The binder covers a patch of a DUF6922 domain-containing protein from Bacteroidota where helices and their adjoining loops place acidic side chains among aromatic and aliphatic ones. It is an antibody Fv, made of a VH and a VL chain.

Target sequence: MKKLRNSSQKPNLHPKFFWDTDIDKLDWQKAYLAVIARIIERGGQDEIDEIVYFYGYKKVIKAIRDEIHFLPDYAIDDALKFFPELEKEKMHCYLNRKDKPYHWI

Starting design: VH: EVQLVQSGAEVKKPGESLKISCKGSGYSFTDYVIAWVRQMPGKGLEWMGMIFIESSTTRYSPSFQGQVTISADKSITTAYLQWSSLKASDTAMYYCARAPSPYHPYLDYWGQGTLVTVSS VL: DIVMTQTPLSSPVTLGQPASISCRSSQSPPRRRRGQGLSWLQQRPGQPPRLLIYKLSNRASGVPDRFSGSGAGTDFTLKISRVEAEDVGVYYCMQAYGALLTFGGGTKVEIK

This is the structural model for those sequences.
């Protein structure tokens, strides 16, 4: 999975993950939150390895922990399996879930 | 060039405390994970837990949760395994090992081991 | 808890003959992660363990090509195509699943 960084500065990800996006016009550096969230939801280990290679481990961890505000429950669980350093209780996407009835807490 | 050097053998009595060390060198210590593995005499390998050095996050095997403490000192590139009160059943060889990626925890480099003998 | 069951417990082998070691996981990881957390270790007598195979089938640096790993689902195999005297020792599989690392019970390879 160790690939040289593309001179056009885009990750080596199959277009099938971005069916709803004009990937030729995507700013991959500005869209990193959306790209990471998408790969957590739909990618396998190869795609996880690629976003870590392209964005860097620290940026990916920070994005998942602090910057992505929503992931569905299954994707939160998958993120914890992909990235064992993450703690569910510190992730903003878990703490800020719209499907949690905040009027119950 | 990557090395994990563990502290020397220990002979202890039940009830004593102990802290053993694992010093990493030849790599960027804070970018990696250190795991601790027990091997009782004549037995197999048992994962005890691990520490993600940069964040100081620890993860413990359910079998060892609450029985040992894993820690690290980044300034001297050293991880620790410690007991507050040793038992005779803690007699074993203890290894530290490095995972090369905090999200792919396979153990690529191993320390030489620290033999801990607990007897009255 | 994930249990990794290794068979056989002991594998006496004639020099130059193949050896095959099996490892079975009690739980199937999500299919998106199968095999990626599986590694094999060798422990020669009196020595610390050393990594042989990582990510199911990749040989670690310096590991001879007579060692190969394979598997699918919950069933994994380490093969030694032609056993040499230096291959004597105990072999462990290890599964990483989330934050949990689990070793198999070990398989002793010895020359008969």
């Amino acid at each position: 999975m160790k690939k040289l960084r593309n001179s056009s500065q885009k990750p080596n990800l199959h277009p099938k993950f971005f069916w709803d996006t004009d990937i030729d016009k995507l700013d991959w550096q500005k869209a990193y939150l959306a790209v990471i969230a998408r790969i957590i939801e739909r990618g396998g280990q190869d795609e996880i390895d690629e976003i870590v290679y392209f964005y860097g481990y620290k940026k990916v961890i920070k994005a998942i922990r602090d910057e992505i505000h929503f992931l569905p429950d299954y994707a939160i669980d998958d993120a914890l399996k992909f990235f064992p350093e993450l703690e569910k209780e510190k992730m903003h996407c878990y703490l800020n879930r719209k499907d949690k009835p905040y009027h119950w807490i | 060039e990557v090395q994990l050097v563990q502290s020397g053998a220990e002979v202890k009595k039940p009830g004593e405390s102990l802290k053993i060390s694992c010093k990493g060198s030849g790599y960027s210590f804070t970018d990696y994970v250190i795991a601790w593995v027990r091997q009782m005499p004549g037995k197999g390998l048992e994962w005890m837990g691990m520490i993600f050095i940069e964040s100081s996050t620890t993860r413990y095997s359910p079998s060892f949760q609450g029985q040992v403490t894993i820690s690290a000192d980044k300034s001297i590139t050293t991880a620790y395994l410690q007991w507050s009160s040793l038992k005779a059943s803690d007699t074993a060889m203890y290894y530290c090992a490095r995972a090369p990626s905090p999200y792919h925890p396979y153990l690529d480099y191993w320390g030489q081991g620290t033999l801990v003998t607990v007897s009255s | 808890d994930i249990v990794m069951t290794q068979t056989p417990l002991s594998s006496p082998v004639t020099l130059g003959q193949p050896a095959s070691i099996s490892c079975r996981s009690s739980q199937s990881p999500p299919r998106r992660r199968r095999g990626q957390g599986l590694s094999w270790l060798q422990q020669r007598p009196g020595q610390p363990p050393r990594l042989l195979i990582y990510k199911l089938s990749n040989r670690a640096s310096g590991v001879p090509d007579r060692f190969s790993g394979s598997g699918a689902g919950t069933d994994f195999t380490l093969k030694i195509s032609r056993v040499e005297a230096e291959d004597v020792g105990v072999y462990y599989c290890m599964q990483a699943y989330g934050a949990l690392l689990t070793f198999g019970g070990g398989t002793k390879v010895e020359i008969k």

Numbering is sequential along each chain. Binder residues carry the label VH or VL, and unlabelled residues belong to the target. Each mutant is built on the working design, the best so far, and compared with it. All structures and outcomes are model predictions, so experiments might show different effects on binding.

Problem: What happens with isoleucine in place of VH Phe52, in CDR-H2?

Solution: The mutant comes out behind in the prediction. The phenylalanine ring rests on the target's Pro84 and Glu85, whereas the isoleucine version cannot be placed reliably. Aromatic rings often stack well on proline, and a branched side chain may be a poor substitute.

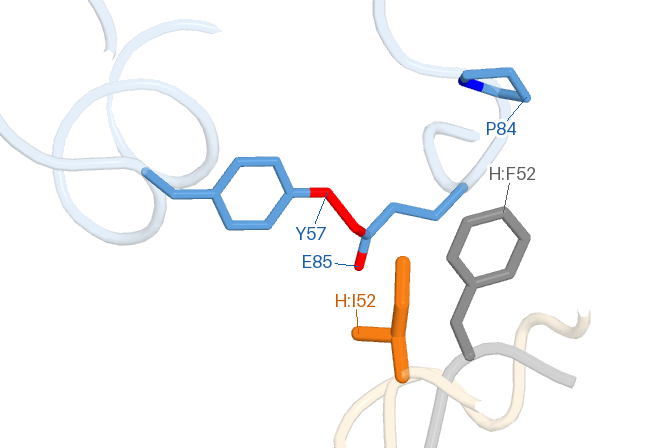
Isoleucine (orange) in place of VH Phe52 (gray), with target Tyr57, Pro84 and Glu85 (blue). Dashes in these pictures mark polar contacts in a single prediction; the description keeps to bonds found in a majority of the models.

Problem: How does leucine in place of VH Phe52 fare?

Solution: In the prediction it falls far behind, with no dependable model of the complex. Leucine is hydrophobic and branches farther from the backbone than isoleucine, but it too lacks a flat face to lay against Pro84. Hydrophobicity alone seems insufficient.

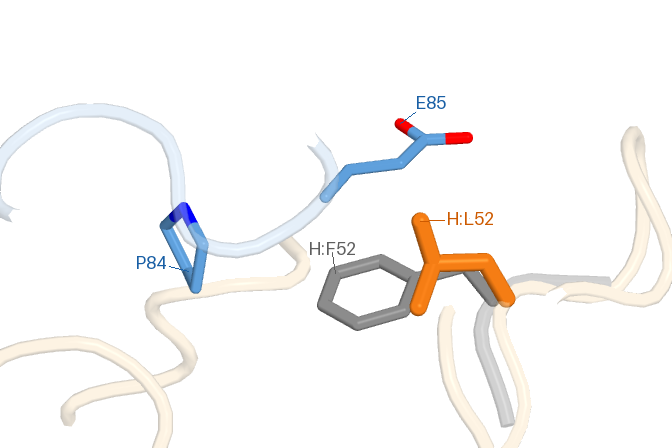
Leucine in place of VH Phe52, overlaid on the earlier pose beside target Pro84 and Glu85.

Problem: What follows from asparagine in place of VH Arg59 in CDR-H2, together with methionine in place of VL Gly98 in CDR-L3?

Solution: The pair comes out far behind in the prediction. The arginine hydrogen-bonds to the backbone of Pro84 and Leu86, and the glycine grazes Leu80, Lys81 and Pro84. Asparagine may be too short, or methionine too bulky, but the mutant's placement is uncertain and the two effects cannot be separated.

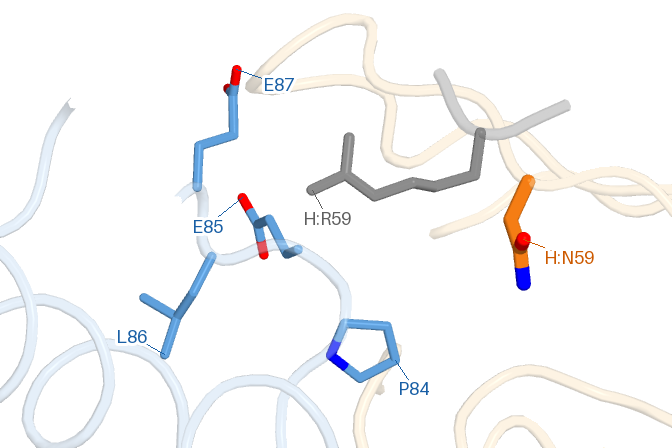
Asparagine in place of VH Arg59, with target Pro84 through Glu87.

Problem: What does arginine in place of VH Ser55, also in CDR-H2, do?

Solution: It puts the mutant far behind in the prediction. Serine makes a hydrogen bond to Glu85. Arginine could in principle pair with that acid, yet no trustworthy arrangement emerges, perhaps because the site has too little room.

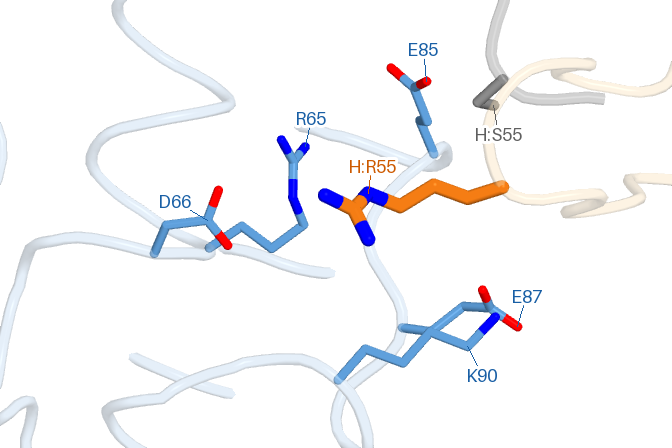
Arginine in place of VH Ser55, with target residues including Arg65, Glu85 and Glu87.

Problem: How does tyrosine in place of VL Gln36, in CDR-L1, compare?

Solution: This mutant comes out ahead in the prediction and becomes the working design. Tyrosine keeps the glutamine's packing against Gln45 and adds a hydrogen bond to Asp46, plausibly because its ring holds a hydroxyl farther out. Elsewhere, VH Glu54 gains contact with Lys58, while VH His104 loses its hold on Gln45.

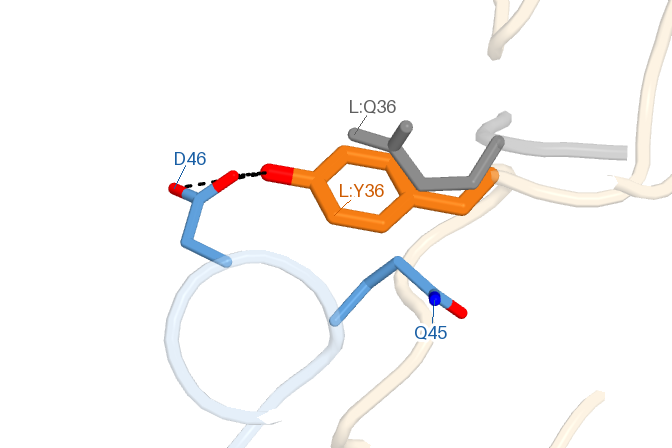
Tyrosine in place of VL Gln36, with target Gln45 and Asp46.

Problem: What about lysine in place of VH Thr57 in CDR-H2, with arginine in place of VH Tyr103 in CDR-H3?

Solution: The prediction leaves it far behind, without a settled position on the target. The threonine only brushes Glu85, but the tyrosine nestles against Ile48, Asp49, Val52, Tyr57 and Phe83 and hydrogen-bonds to Asp49. Putting a charge in that largely hydrophobic site is a likely cost, though neither mutation is tested alone.

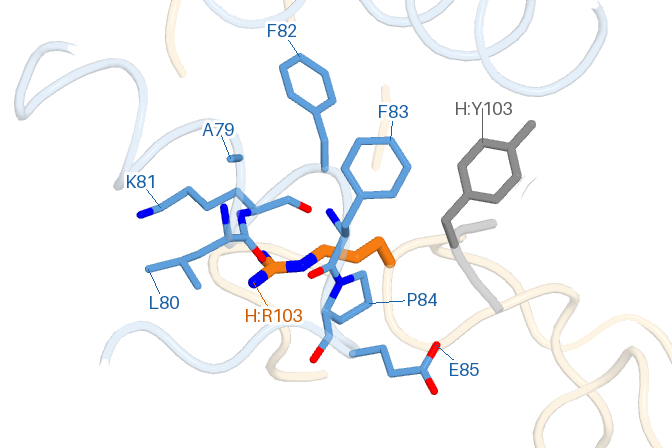
Arginine in place of VH Tyr103, overlaid on the earlier pose with target Ala79 through Glu85.

Problem: Where does valine in place of VH Arg59 land?

Solution: It lands far behind in the prediction. In the working design, arginine bonds to the backbone of Pro84, Glu85 and Leu86. Valine yields no credible complex, presumably because its short side chain can neither reach that loop nor donate a hydrogen bond.

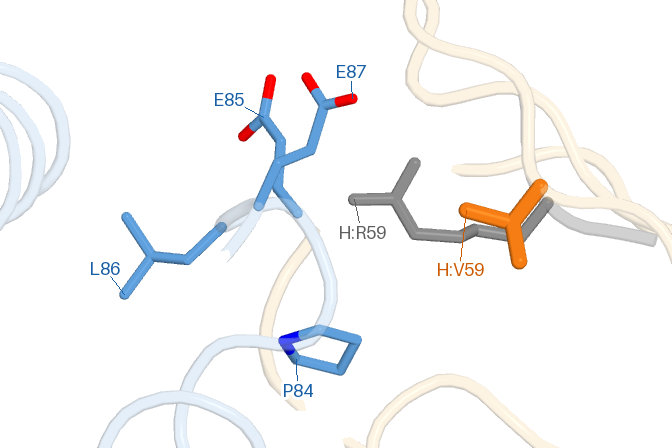
Valine in place of VH Arg59, with target Pro84 through Glu87.

Problem: What is the effect of threonine in place of VH Ser55?

Solution: This mutant also comes out far behind in the prediction. Threonine retains a hydroxyl like the one serine offers Glu85, but the model is too uncertain to show whether the bond survives. Taken with the arginine result, this suggests that even an extra methyl group fits poorly.

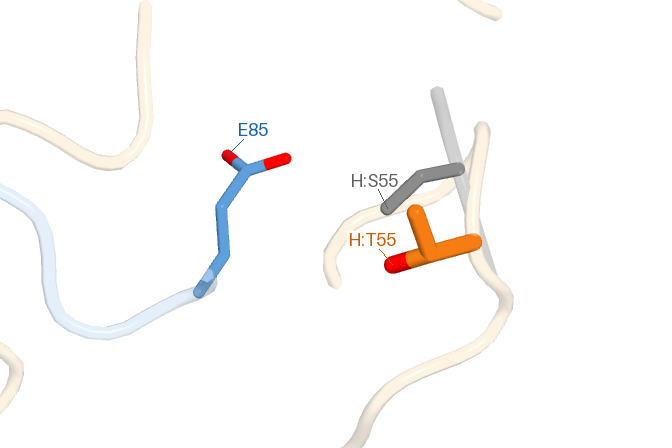
Threonine in place of VH Ser55, with target Glu85.

Problem: What happens with leucine in place of VH Pro105, in CDR-H3?

Solution: The prediction puts it far ahead, and leucine joins the working design. Proline has no lasting contact with the target, whereas leucine sits against Pro84. Added hydrophobic packing and a less constrained loop may both contribute.

Other contacts shift too. VH Arg59 gains a salt bridge to Glu87, VH His104 again touches Gln45, and the backbones of VL Arg32 and Gln45 form a hydrogen bond. Meanwhile VH Glu54 leaves Lys58, VH Tyr103 leaves Ile48, and VL Lys55 loses its salt bridge to Asp49.

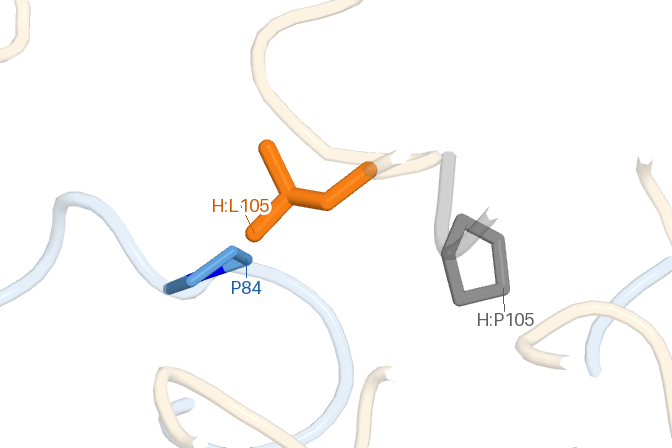
Leucine in place of VH Pro105, with target Pro84.

Problem: How does glycine in place of VH Phe52 turn out?

Solution: It trails far behind in the prediction and cannot be positioned with confidence. Glycine leaves no side chain to cover Pro84 and Glu85, which supports the idea that the ring helps anchor the binder.

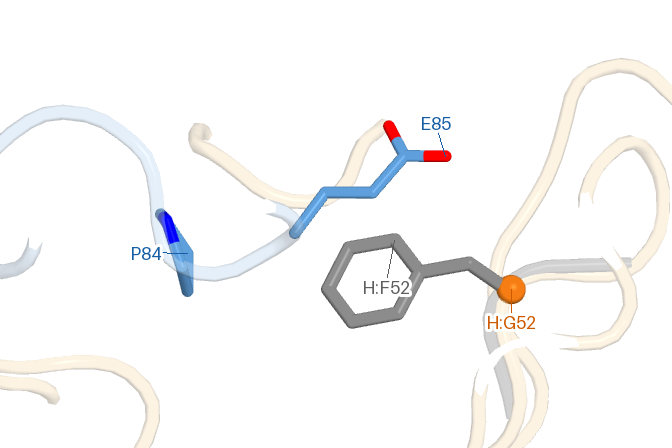
Glycine in place of VH Phe52, overlaid on the earlier pose beside target Pro84 and Glu85.

Problem: What does histidine in place of VL Arg32, in CDR-L1, do?

Solution: The mutant comes out about level in the prediction, so arginine stays. Arginine hydrogen-bonds to the backbone of Ile39, Ile40, Gly43 and Gln45, lies against Asp78 and Phe82, and forms a salt bridge with Asp78. Histidine merely rests on Gly44, while VH His104 gains packing against Asp49. The contacts do not explain why so much can be given up so cheaply.

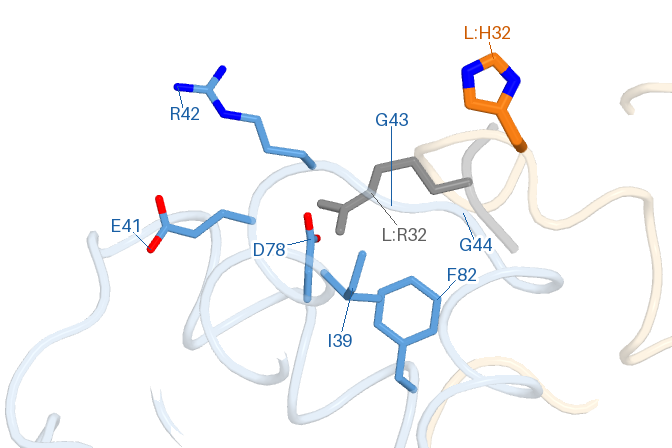
Histidine in place of VL Arg32, with target residues including Ile39, Gly43, Gly44, Asp78 and Phe82.

Problem: What comes of leucine in place of VH Pro102 in CDR-H3, along with phenylalanine in place of VL Arg33 in CDR-L1?

Solution: Together they come out ahead in the prediction, and both are carried forward. Leucine touches Tyr57, as proline does. Phenylalanine gives up the arginine's hydrogen bond to Gln45 but extends its packing from Phe82 to Asp78 and Lys81. VL Arg34 also settles against Gln45, while VL Pro30 leaves Lys81 and VL Ala99 leaves Pro84. The ring may suit this helix face, but either mutation could account for the gain.

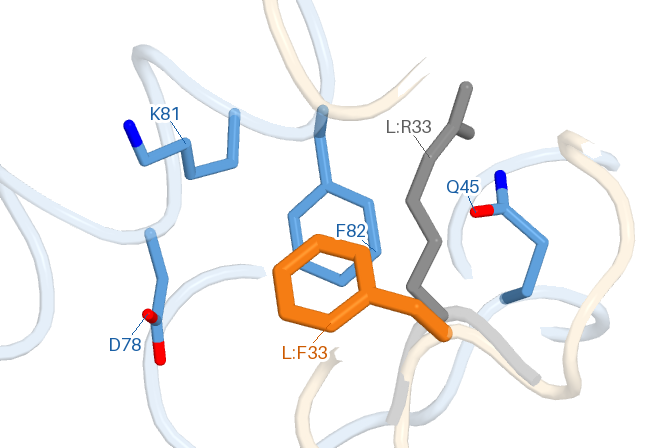
Phenylalanine in place of VL Arg33, with target Gln45, Asp78, Lys81 and Phe82.

Problem: How does proline in place of VH His104, in CDR-H3, fare?

Solution: In the prediction it drops far behind. Histidine lies against Gln45 and Asp49 and hydrogen-bonds to the latter, whereas proline, which cannot donate a hydrogen bond, touches Pro84. VH Tyr103 also loses Tyr57 and Phe83, and VH Arg59 loses its bond to the Glu85 backbone, suggesting a disturbance that spreads beyond the mutated position.

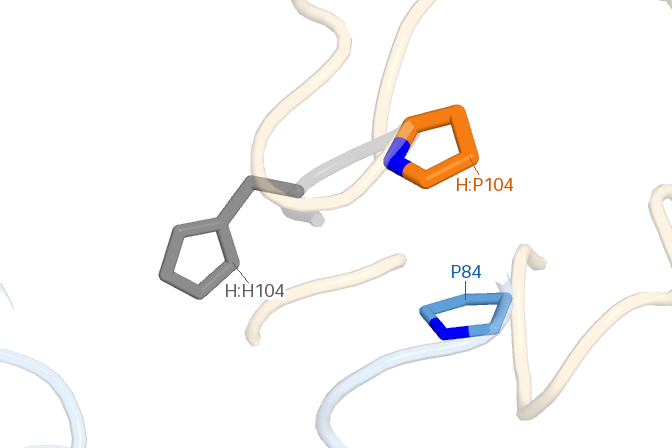
Proline in place of VH His104 near target Pro84, with the earlier binder overlaid on the new pose.

Problem: What about arginine in place of VH Phe52, combined with leucine in place of VL Phe33?

Solution: The combination comes out far behind in the prediction, with no reliable structure. It removes one ring from Pro84 and Glu85 and another from Asp78, Lys81 and Phe82. Earlier mutants make VH position 52 a suspect, but the leucine's share is unknown.

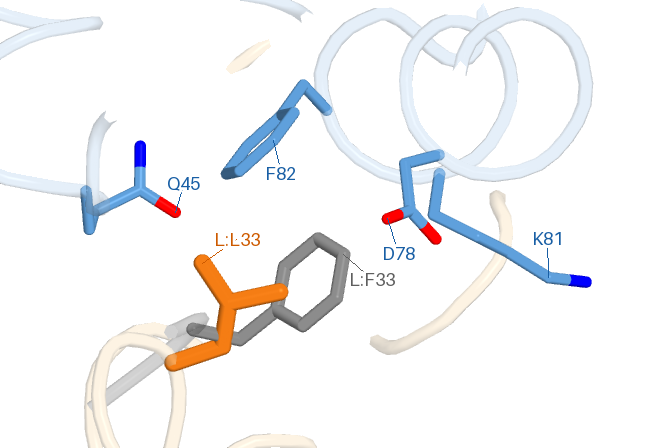
Leucine in place of VL Phe33, overlaid on the earlier pose with target Gln45, Asp78, Lys81 and Phe82.

Problem: Where do histidine in place of VH Phe52 and serine in place of VH Leu102 leave the design?

Solution: They leave it far behind in the prediction, and its contacts are unresolved. A smaller, more polar ring may suit Pro84 and Glu85 less well, and serine offers little to replace leucine against Tyr57. Either or both could be responsible.

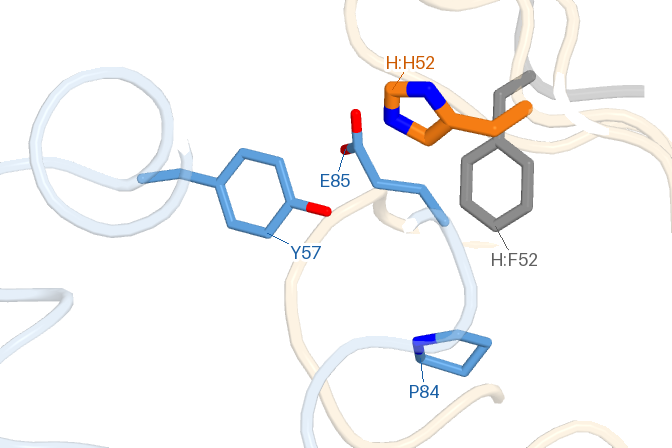
Histidine in place of VH Phe52, with target Tyr57, Pro84 and Glu85.

Problem: What results from lysine in place of VH Arg59, plus leucine in place of VL Arg34 in CDR-L1?

Solution: The prediction is roughly a tie, and the working design is unchanged. Lysine keeps the bonds to the backbone of Pro84 and Leu86, though not Glu85, so another long, positive donor appears workable. Leucine loses the VL arginine's packing on Gln45 and salt bridge to Asp46. Nearby, VL Ala99 regains Pro84 and VL Arg32 stops packing against Asp78. Opposing effects of the two mutations could be cancelling.

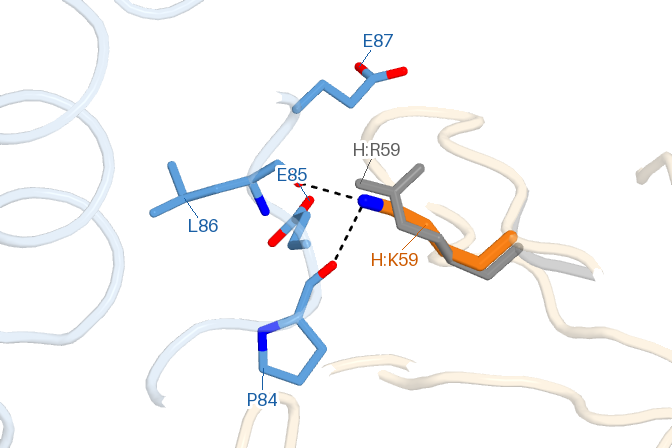
Lysine in place of VH Arg59, with target Pro84 through Glu87.

Problem: How do threonine in place of VH Tyr103 and glutamine in place of VH His104 perform together?

Solution: They come out behind in the prediction. Threonine touches Phe82 and Phe83 but misses the tyrosine's partners Val52 and Tyr57, and glutamine only skims Gln45. Neither keeps its predecessor's hydrogen bond to Asp49, and VL Arg32 and VL Arg34 lose contacts with Gln45. These losses probably add up, although neither mutation is isolated.

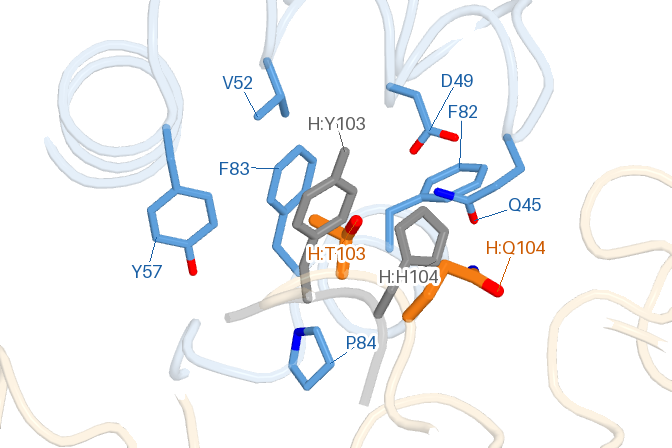
Threonine in place of VH Tyr103 and glutamine in place of VH His104, with target residues including Gln45, Asp49, Val52, Tyr57 and Phe83.

Problem: What happens with arginine in place of VH Ser55 when it is paired with aspartate in place of VL Tyr97, in CDR-L3?

Solution: The prediction puts this mutant far behind, with no convincing placement. It gives up the serine that bonds to Glu85 and the tyrosine that leans on Lys81. The arginine alone already falls far behind, so all that can be said of aspartate is that it provides no rescue.

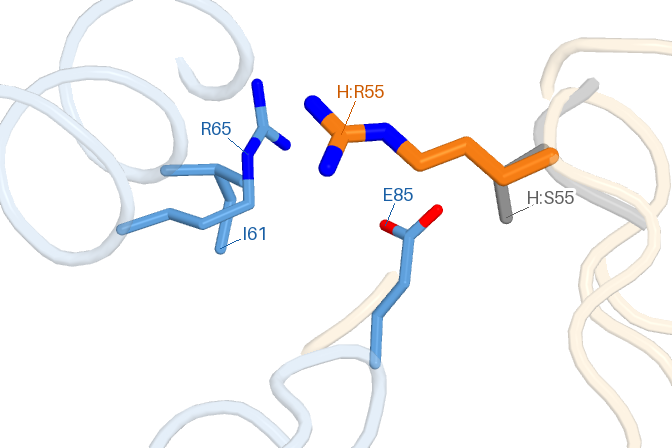
Arginine in place of VH Ser55, overlaid on the earlier pose with target Ile61, Arg65 and Glu85.

The best design overall has leucine in place of both VH Pro102 and VH Pro105, phenylalanine in place of VL Arg33, and tyrosine in place of VL Gln36. It comes out far ahead of the start in the prediction, and its interface is modelled with confidence.

Final design: VH: EVQLVQSGAEVKKPGESLKISCKGSGYSFTDYVIAWVRQMPGKGLEWMGMIFIESSTTRYSPSFQGQVTISADKSITTAYLQWSSLKASDTAMYYCARAPSLYHLYLDYWGQGTLVTVSS VL: DIVMTQTPLSSPVTLGQPASISCRSSQSPPRRFRGYGLSWLQQRPGQPPRLLIYKLSNRASGVPDRFSGSGAGTDFTLKISRVEAEDVGVYYCMQAYGALLTFGGGTKVEIK

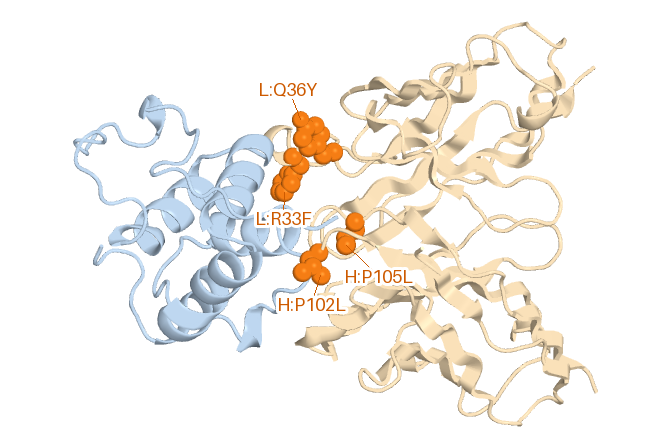
The final complex, with the target pale blue, the binder pale orange and the side chains that differ from the start as orange spheres.

Against the target's loop from Pro84 to Leu86, the predictions favor phenylalanine at VH 52, a small serine at VH 55, a long positive donor at VH 59 (arginine, or possibly lysine) and a hydrophobic leucine at VH 105. Around Asp49, Val52 and Tyr57, they favor VH Tyr103 and VH His104, whose rings combine packing with hydrogen bonding. VL Tyr36 does the same at Gln45 and Asp46, while VH Leu102 and VL Phe33 are supported only as a pair. VL positions 32 and 34 appear more tolerant, despite their salt bridges. The predictions argue against replacing VH Phe52, enlarging VH Ser55, shortening VH Arg59 to valine, putting proline at VH 104, or adding positive charge merely because an acidic residue is nearby.